A phenylalanine at the end of a helix marks the site of interest on this Streptomyces peptidoglycan-binding protein, with two tryptophans and a tyrosine adding more aromatic surface. The binder is a nanobody of 125 residues. Nothing here has been tested at the bench: the structures and all changes in binding are computed predictions.

Target sequence: MDLKKIAGAAVTAAMLAGLTTVATATNASAANNCFGYWYANSDLAPHTYWVPNHNLSYDPSNEDDCVIVLQQELNQAYGAGLATDGYFGRQTLNWVNRFQGDFHCAGGVDGIVGPNTFSCLDWATGNHQGV

Starting nanobody: QVQLVESGGGVVQPGRSLRLSCAASGSISGIVLMGWYRQAPGKQRELVASITVKYGRTNYADSVKGRFTISRDNSKNTMYLQMNSLKPEDTAVYYCYAIAVETDSSGDKDTVDYWGQGTQVTVSS

The two are predicted to dock like this:
Amino acid sequence: MDLKKIAGAAVTAAMLAGLTTVATATNASAANNCFGYWYANSDLAPHTYWVPNHNLSYDPSNEDDCVIVLQQELNQAYGAGLATDGYFGRQTLNWVNRFQGDFHCAGGVDGIVGPNTFSCLDWATGNHQGV
Amino acid sequence: QVQLVESGGGVVQPGRSLRLSCAASGSISGIVLMGWYRQAPGKQRELVASITVKYGRTNYADSVKGRFTISRDNSKNTMYLQMNSLKPEDTAVYYCYAIAVETDSSGDKDTVDYWGQGTQVTVSS
């Protein structure tokens, strides 16, 4: 059973077999086309996290609904005040780099949000967690 | 500005316990992460443990997992490190640190790192 989007209230939703996702409470319409999967990260507790199905990186010209989720989680982690507009611009990049260093995410500081960085952010914010 | 003051260091025998404290004061509302680093003589400063302020997520160096516990008392703005089963290789100066989000003169947000003065922990017979 696939959960493909974050629902209309700012709440992260639950999971069943296959591909699962969780709804966030803060900007329900912003991530309609963000798809992901449950990623096993044995270095974090809990050990599974929902992550986007692709890497997120600097691309200020192209909107990505998964970047909206990234920006929301960075705002939760830091109170950063990022626009949650889905454009991975310079401000989003700066906060990603800062997060990767501050929270000691696997893969170091490279400005690229793959499964290790995204699960690290989920872990730090308490979002999108499995068991 | 943020001030960090460590306490609780001392000399103990191997296998014993100590509890370190770090009190944060000043403009502390922006602190998002606190932790402990240590530096033994002739070595580089290394992460021991960290804790996120909002959600209480903890991270530990492999060398201390299962022996050390980091915690924070939200009401006192104080972080603790419970150090059990101490070994001679735990001997070091232990530094409290914090990462705060602060607004610069342009209205932009950025992070600032703060460090305590350090407290000596010595594990010897």

Numbering runs sequentially along each chain, without an antibody scheme. Each mutant is built on the baseline, the best design so far, and compared with it.

## Position 101

What does V101I do in CDR3, where the valine rests against the target's Tyr78 and Trp95? Predicted affinity decreases sharply, and no reliable complex emerges. Isoleucine adds just one carbon, so the space beside these rings may be tight.

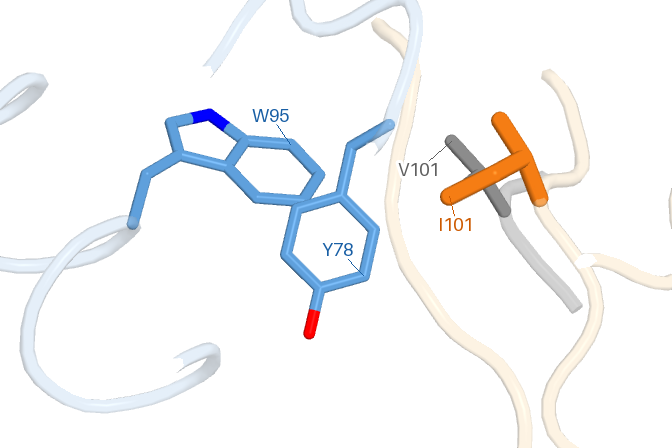
V101I beside the target's Tyr78 and Trp95, with the old side chain gray, the new one orange and target residues blue. Throughout, dashed lines are the polar contacts of just the one model drawn; the text follows the consensus of the predictions, so the two can differ.

## Position 33

How does L33F fare in CDR1, where the leucine touches the target's Phe103? It is predicted to be very harmful, leaving the binding mode uncertain. A rigid ring may fit here less readily than leucine.

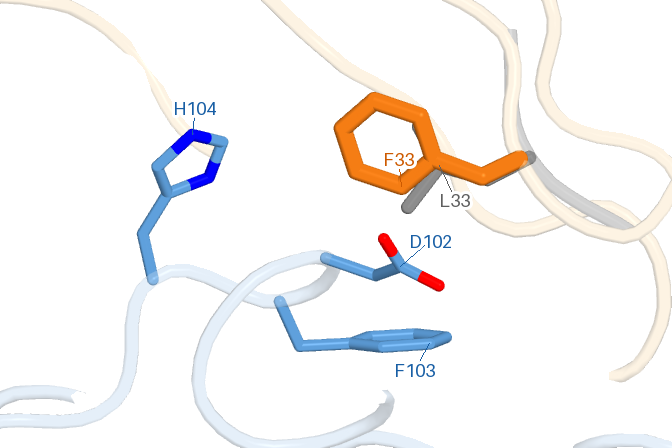
L33F laid onto the baseline pose near the target's Asp102, Phe103 and His104.

## Positions 57, 97 and 101

What about R57H/Y97W/V101I? In CDR2, Arg57 lies against the target's Trp123 and Ala124 and hydrogen-bonds to the Trp123 backbone and Gln129. In CDR3, Tyr97 grazes the target's His104, and Val101 meets its Tyr78 and Trp95.

The mutant is predicted to impair binding and has no dependable pose. V101I is suspect from its showing alone, but the other substitutions cannot be judged separately.

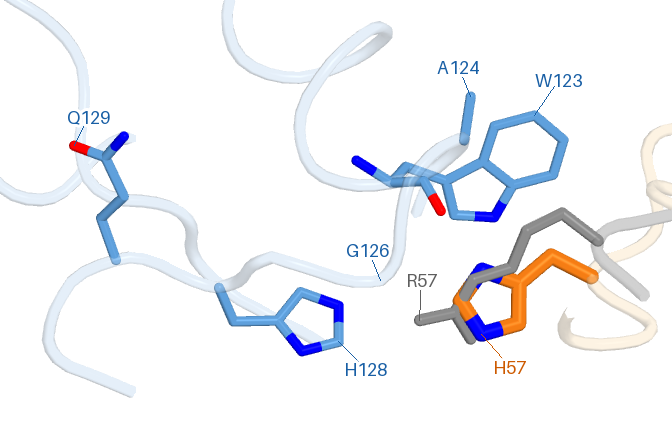
R57H near the target's Trp123, Ala124 and Gln129.

## Position 110

Does D110N matter, given that this CDR3 aspartate only brushes the target's Trp95? It is predicted to be harmless, with affinity about level. Asparagine makes the same faint contact, suggesting that the charge is dispensable. The baseline keeps aspartate.

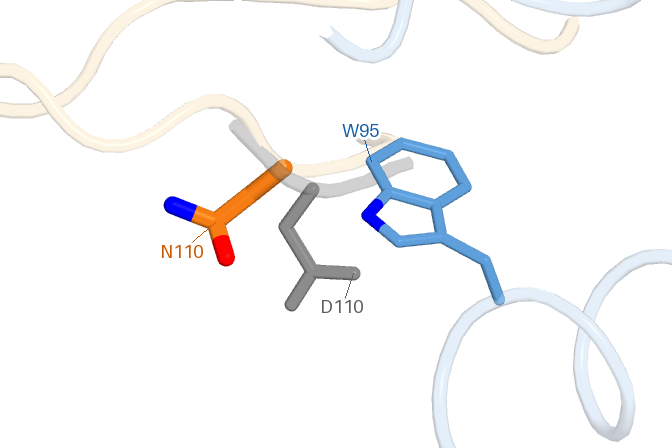
D110N beside the target's Trp95.

## Positions 109 and 111

What follows from K109F/T111E in CDR3? Lys109 lies along the target's Ala80 and Trp95 and hydrogen-bonds to its Gly79 backbone. Thr111 touches the target's Tyr78, Trp95 and Arg98, hydrogen-bonding to the arginine.

Predicted affinity decreases steeply, with no trustworthy complex. Burying glutamate against aromatic rings could be costly, though losing the lysine may also matter.

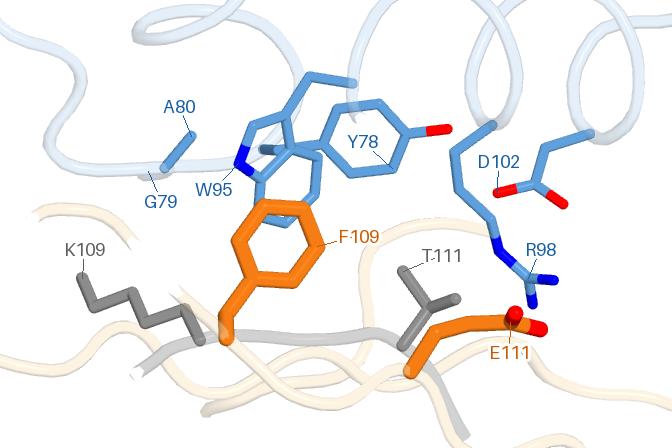
K109F/T111E laid onto the baseline pose near the target's Tyr78, Trp95 and Arg98.

## Positions 52, 55 and 113

How does T52E/Y55R/D113S compare? In CDR2, Thr52 contacts the target's Phe103 and Tyr55 its Thr125. Asp113 in CDR3 forms a salt bridge with the target's Arg98, while sitting near the like-charged Asp102.

The trio is predicted to impair binding severely, and the pose is unresolved. A charge beside the phenylalanine and removal of the salt bridge are both plausible causes.

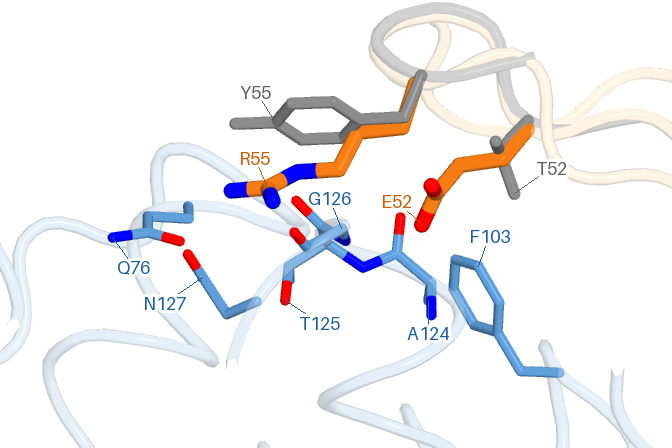
T52E/Y55R laid onto the baseline pose near the target's Phe103 and Thr125.

## Position 59

What does N59Q change in CDR2, where asparagine only skims the target's Phe103, His104 and Trp123? Predicted affinity increases, and this mutant becomes the baseline.

Glutamine hydrogen-bonds to the target's Phe103 backbone and settles against Trp123. One extra methylene seems to bring the same amide within reach of a partner.

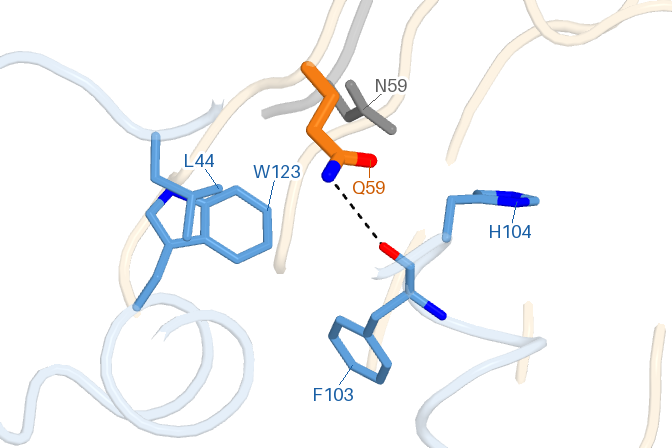
N59Q among the target's Phe103, His104 and Trp123.

## Positions 99 and 111

What happens with I99P/T111V in CDR3? In this baseline, Ile99 touches the target's Asp102, and Thr111 its Tyr78 and Trp95. The pair is predicted to improve binding, and both are carried forward.

Pro99 keeps the Asp102 contact, while Val111 adds the target's Arg98 to the two rings. The binder's Leu33 now reaches Asp102 and its Tyr97 hydrogen-bonds to Arg98 and Asp102, though its Asp110 loses a salt bridge to Arg98. Swapping a hydroxyl for a methyl may suit the aromatic patch, and proline may stiffen the loop, but their contributions cannot be separated.

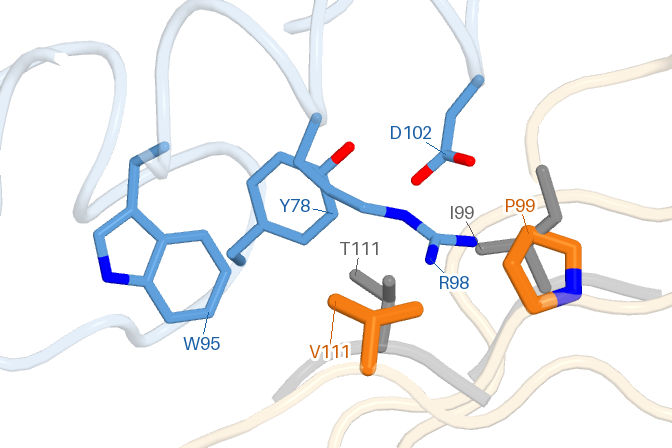
I99P/T111V beside the target's Tyr78, Trp95, Arg98 and Asp102.

## Positions 33 and 111

Where does L33V/V111D lead? Leu33 contacts the target's Asp102 and Phe103, and Val111 its Tyr78, Trp95 and Arg98. The result is a large decrease in predicted affinity, without a credible pose.

Valine may fall short of the phenylalanine. Aspartate, like glutamate earlier, may sit poorly against the rings despite the nearby arginine.

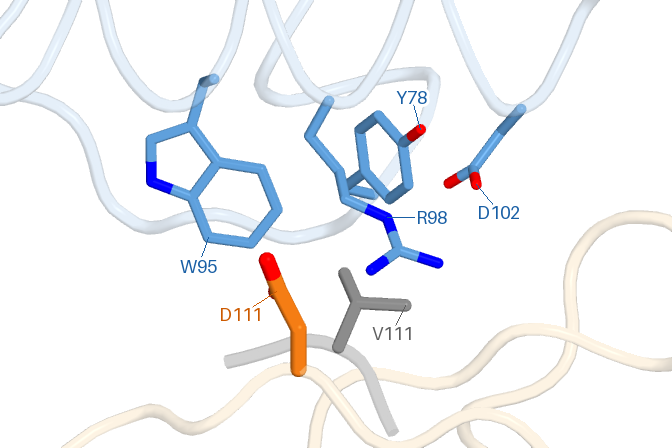
V111D laid onto the baseline pose near the target's Tyr78, Trp95 and Arg98.

## Position 57

What is the effect of R57T? Arg57 currently lies on the target's Trp123, hydrogen-bonding to its backbone and to His128. The substitution is predicted to be harmful.

Threonine still touches and hydrogen-bonds to Trp123, but the His128 bond disappears, as does the binder's Leu33 contact with the target's Asp102. Arginine's long reach probably counts here.

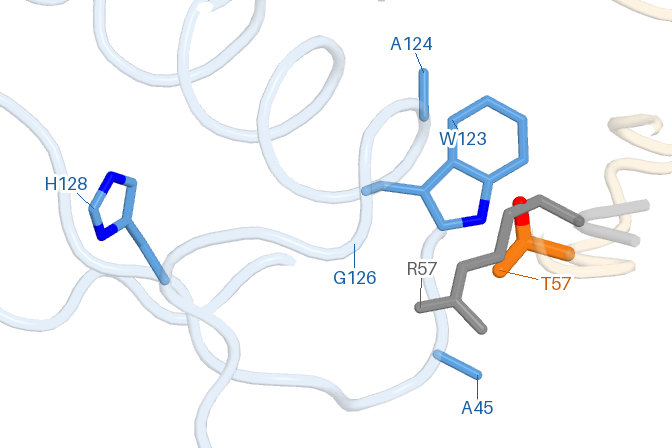
R57T near the target's Trp123 and His128.

## Positions 32 and 54

How does V32Q/K54S perform? Val32 in CDR1 rests on the target's Tyr78, while Lys54 in CDR2 hardly meets its Gln76. Predicted affinity decreases.

Gln32 only grazes the target's Ala77 and Tyr78, and Ser54 has no lasting contact. The binder's Val111 also leaves Tyr78, although its Val101 gains the target's Trp95. Poorer nonpolar cover of the tyrosine is a likely explanation.

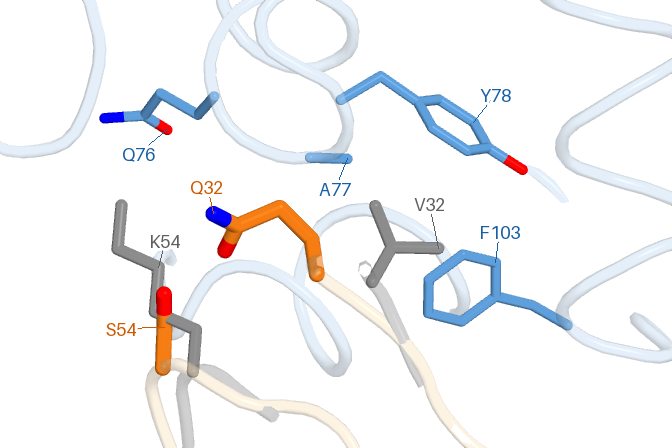
V32Q/K54S near the target's Gln76, Ala77 and Tyr78.

## Positions 55, 58 and 110

What comes of Y55M/T58Y/D110I? Tyr55 touches the target's Thr125 and Gly126 and hydrogen-bonds to the Thr125 backbone. Thr58 in CDR2 brushes the target's Trp123, and Asp110 has no steady partner. The combination is predicted to be helpful and becomes the baseline.

Met55 keeps only the Thr125 packing, while Tyr58 and Ile110 just skim the target's Trp123 and Trp95, respectively. The binder's Lys109 loses its bond to the target's Gly79. These contacts do not explain the gain.

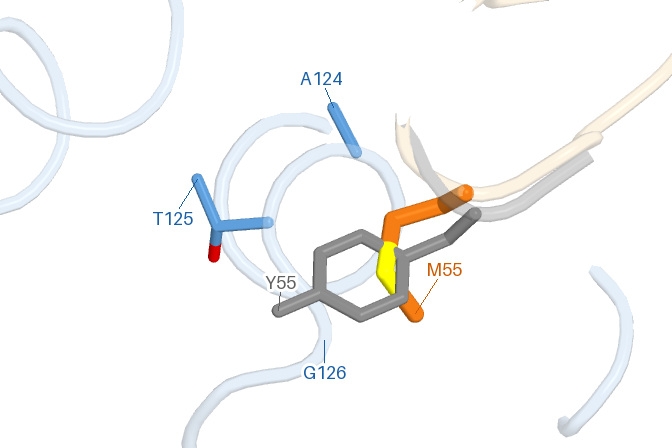
Y55M beside the target's Ala124, Thr125 and Gly126.

## Positions 52, 58 and 113

What does T52D/Y58F/D113E bring? Thr52 meets the target's Phe103, Tyr58 grazes its Trp123, and Asp113 pairs with its Arg98 near Asp102. This mutant is predicted to impair binding greatly, and its placement is unreliable.

An acid beside the phenylalanine is again suspect, but position 113 changes in both such mutants, so neither position can take the blame alone.

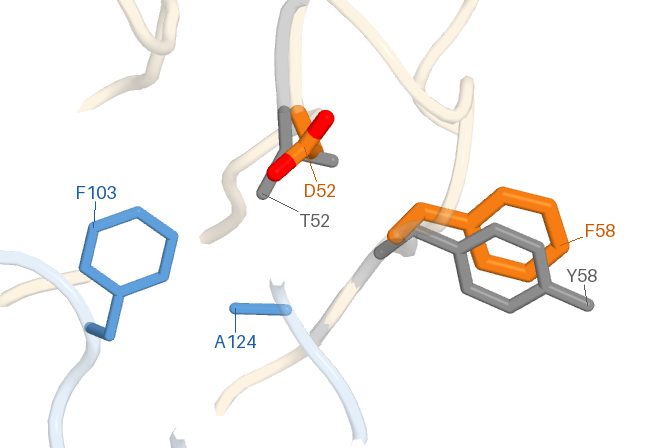
T52D/Y58F laid onto the baseline pose near the target's Phe103 and Ala124.

## Positions 59, 99 and 110

How about Q59L/P99R/I110L? Gln59 bonds to the target's Phe103 backbone and touches Trp123. Pro99 contacts the target's Asp102, and Ile110 brushes its Trp95.

Predicted affinity decreases dramatically, and no convincing complex forms. Leucine cannot make glutamine's side-chain hydrogen bond, and arginine may crowd the space that proline fills.

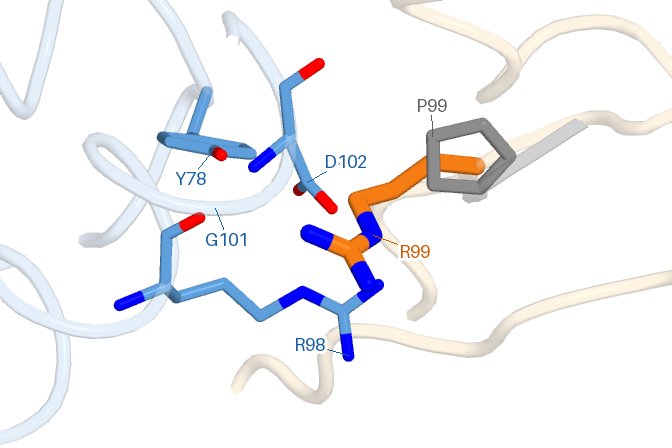
P99R laid onto the baseline pose near the target's Arg98 and Asp102.

## Positions 33, 97 and 109

What results from L33Y/Y97N/K109R? Leu33 touches the target's Asp102 and Phe103, Tyr97 hydrogen-bonds to its Arg98 and Asp102, and Lys109 lies on its Ala80 and Trp95. Together the substitutions are predicted to be highly harmful.

Tyr33 and Arg109 keep the old contacts and add hydrogen bonds to the target's Asp102 and Gly79 backbones, respectively. However, Asn97 has no stable partner, and the binder's Pro99 leaves Asp102. As with L33F, a ring at 33 may disturb the fit.

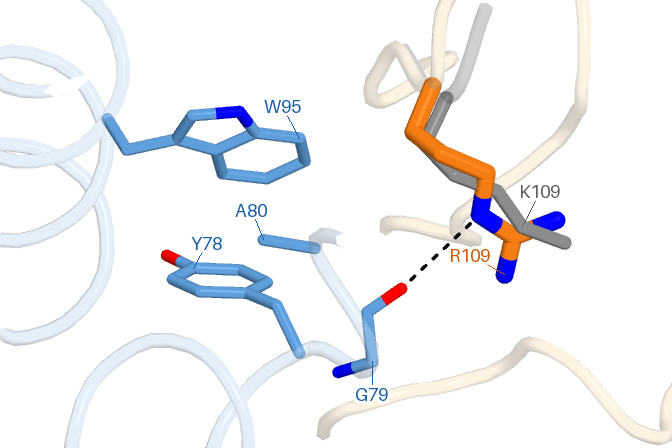
K109R near the target's Gly79, Ala80 and Trp95.

## Positions 58, 99 and 110

Which way does Y58S/P99K/I110R go? Tyr58 and Ile110 lightly touch the target's Trp123 and Trp95, respectively, and Pro99 sits against its Asp102. Predicted affinity decreases.

Ser58 and Arg110 remain marginal. Lys99 gains a salt bridge to Asp102, the binder's Lys109 regains its Gly79 bond, and its Asp113 no longer sits close to Asp102. Yet the binder loses hydrogen bonds from Tyr97 to the target's Arg98 and from framework Tyr37 to its His104. The new charge pair may not repay the rearrangement.

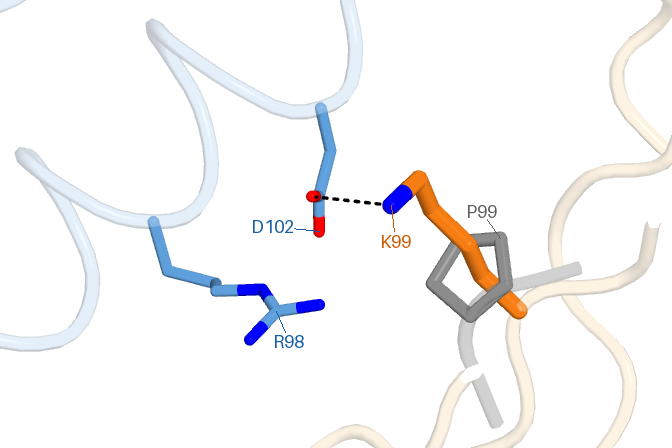
P99K beside the target's Arg98 and Asp102.

## Positions 55, 58 and 97

What does M55L/Y58T/Y97Q do? Met55 contacts the target's Thr125, Tyr58 skims its Trp123, and Tyr97 hydrogen-bonds to its Arg98 and Asp102. The mutant is predicted to improve binding, and all three substitutions are kept.

Leu55 holds the Thr125 contact, and the restored Thr58 stays peripheral. Gln97 makes no steady contact, so tyrosine's hydrogen bonds appear dispensable. The binder's Val32 now also reaches the target's Phe103, which may contribute.

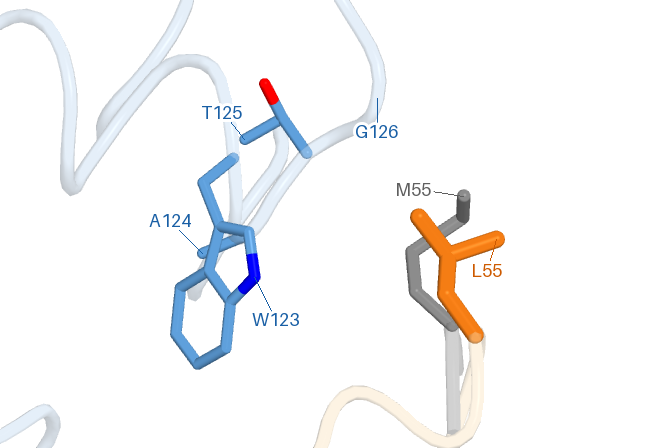
M55L near the target's Trp123, Ala124 and Thr125.

## What the target favors

That mutant is the best overall, differing from the start by Y55L/N59Q/Y97Q/I99P/D110I/T111V. Its modelled interface is confident and its predicted affinity far higher.

Final nanobody: QVQLVESGGGVVQPGRSLRLSCAASGSISGIVLMGWYRQAPGKQRELVASITVKLGRTQYADSVKGRFTISRDNSKNTMYLQMNSLKPEDTAVYYCQAPAVETDSSGDKIVVDYWGQGTQVTVSS

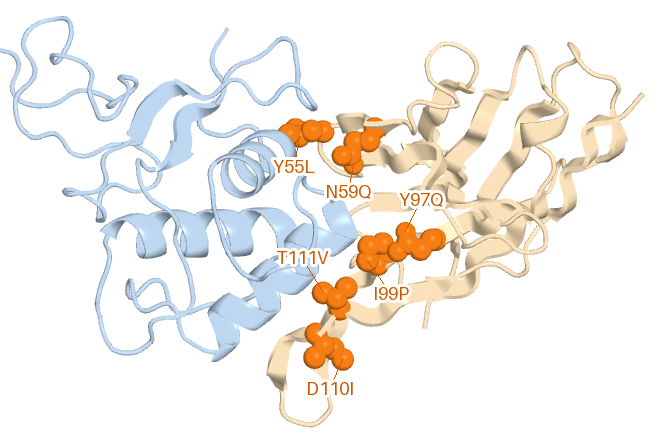
The final complex, with the target pale blue, the binder pale orange and side chains that differ from the start as orange spheres.

The predictions favor compact, mostly nonpolar side chains against the target's aromatics. The binder's Val32, Leu33 and Thr52 surround Phe103, while Val32, Val101 and Val111 cover Tyr78. Val111 and Lys109 meet Trp95. Elsewhere, the binder's Pro99 rests on Asp102, Leu55 on Thr125, and framework Tyr37 and Leu47 on His104.

Polar positions seem to need reach: glutamine at 59 for the target's Phe103 backbone, and arginine at 57 for Trp123 and the loop beyond. The binder's Asp113 keeps its salt bridge to the target's Arg98, though it is never tested alone. Positions 58 and 110 look peripheral.

The predictions argue against extra bulk at 101, a ring at 33 and threonine at 57. From combined substitutions only, they also discourage acids at 52 or 111, long basic residues at 99 and glutamine at 32. A close fit appears to matter more here than an added hydrogen bond or salt bridge.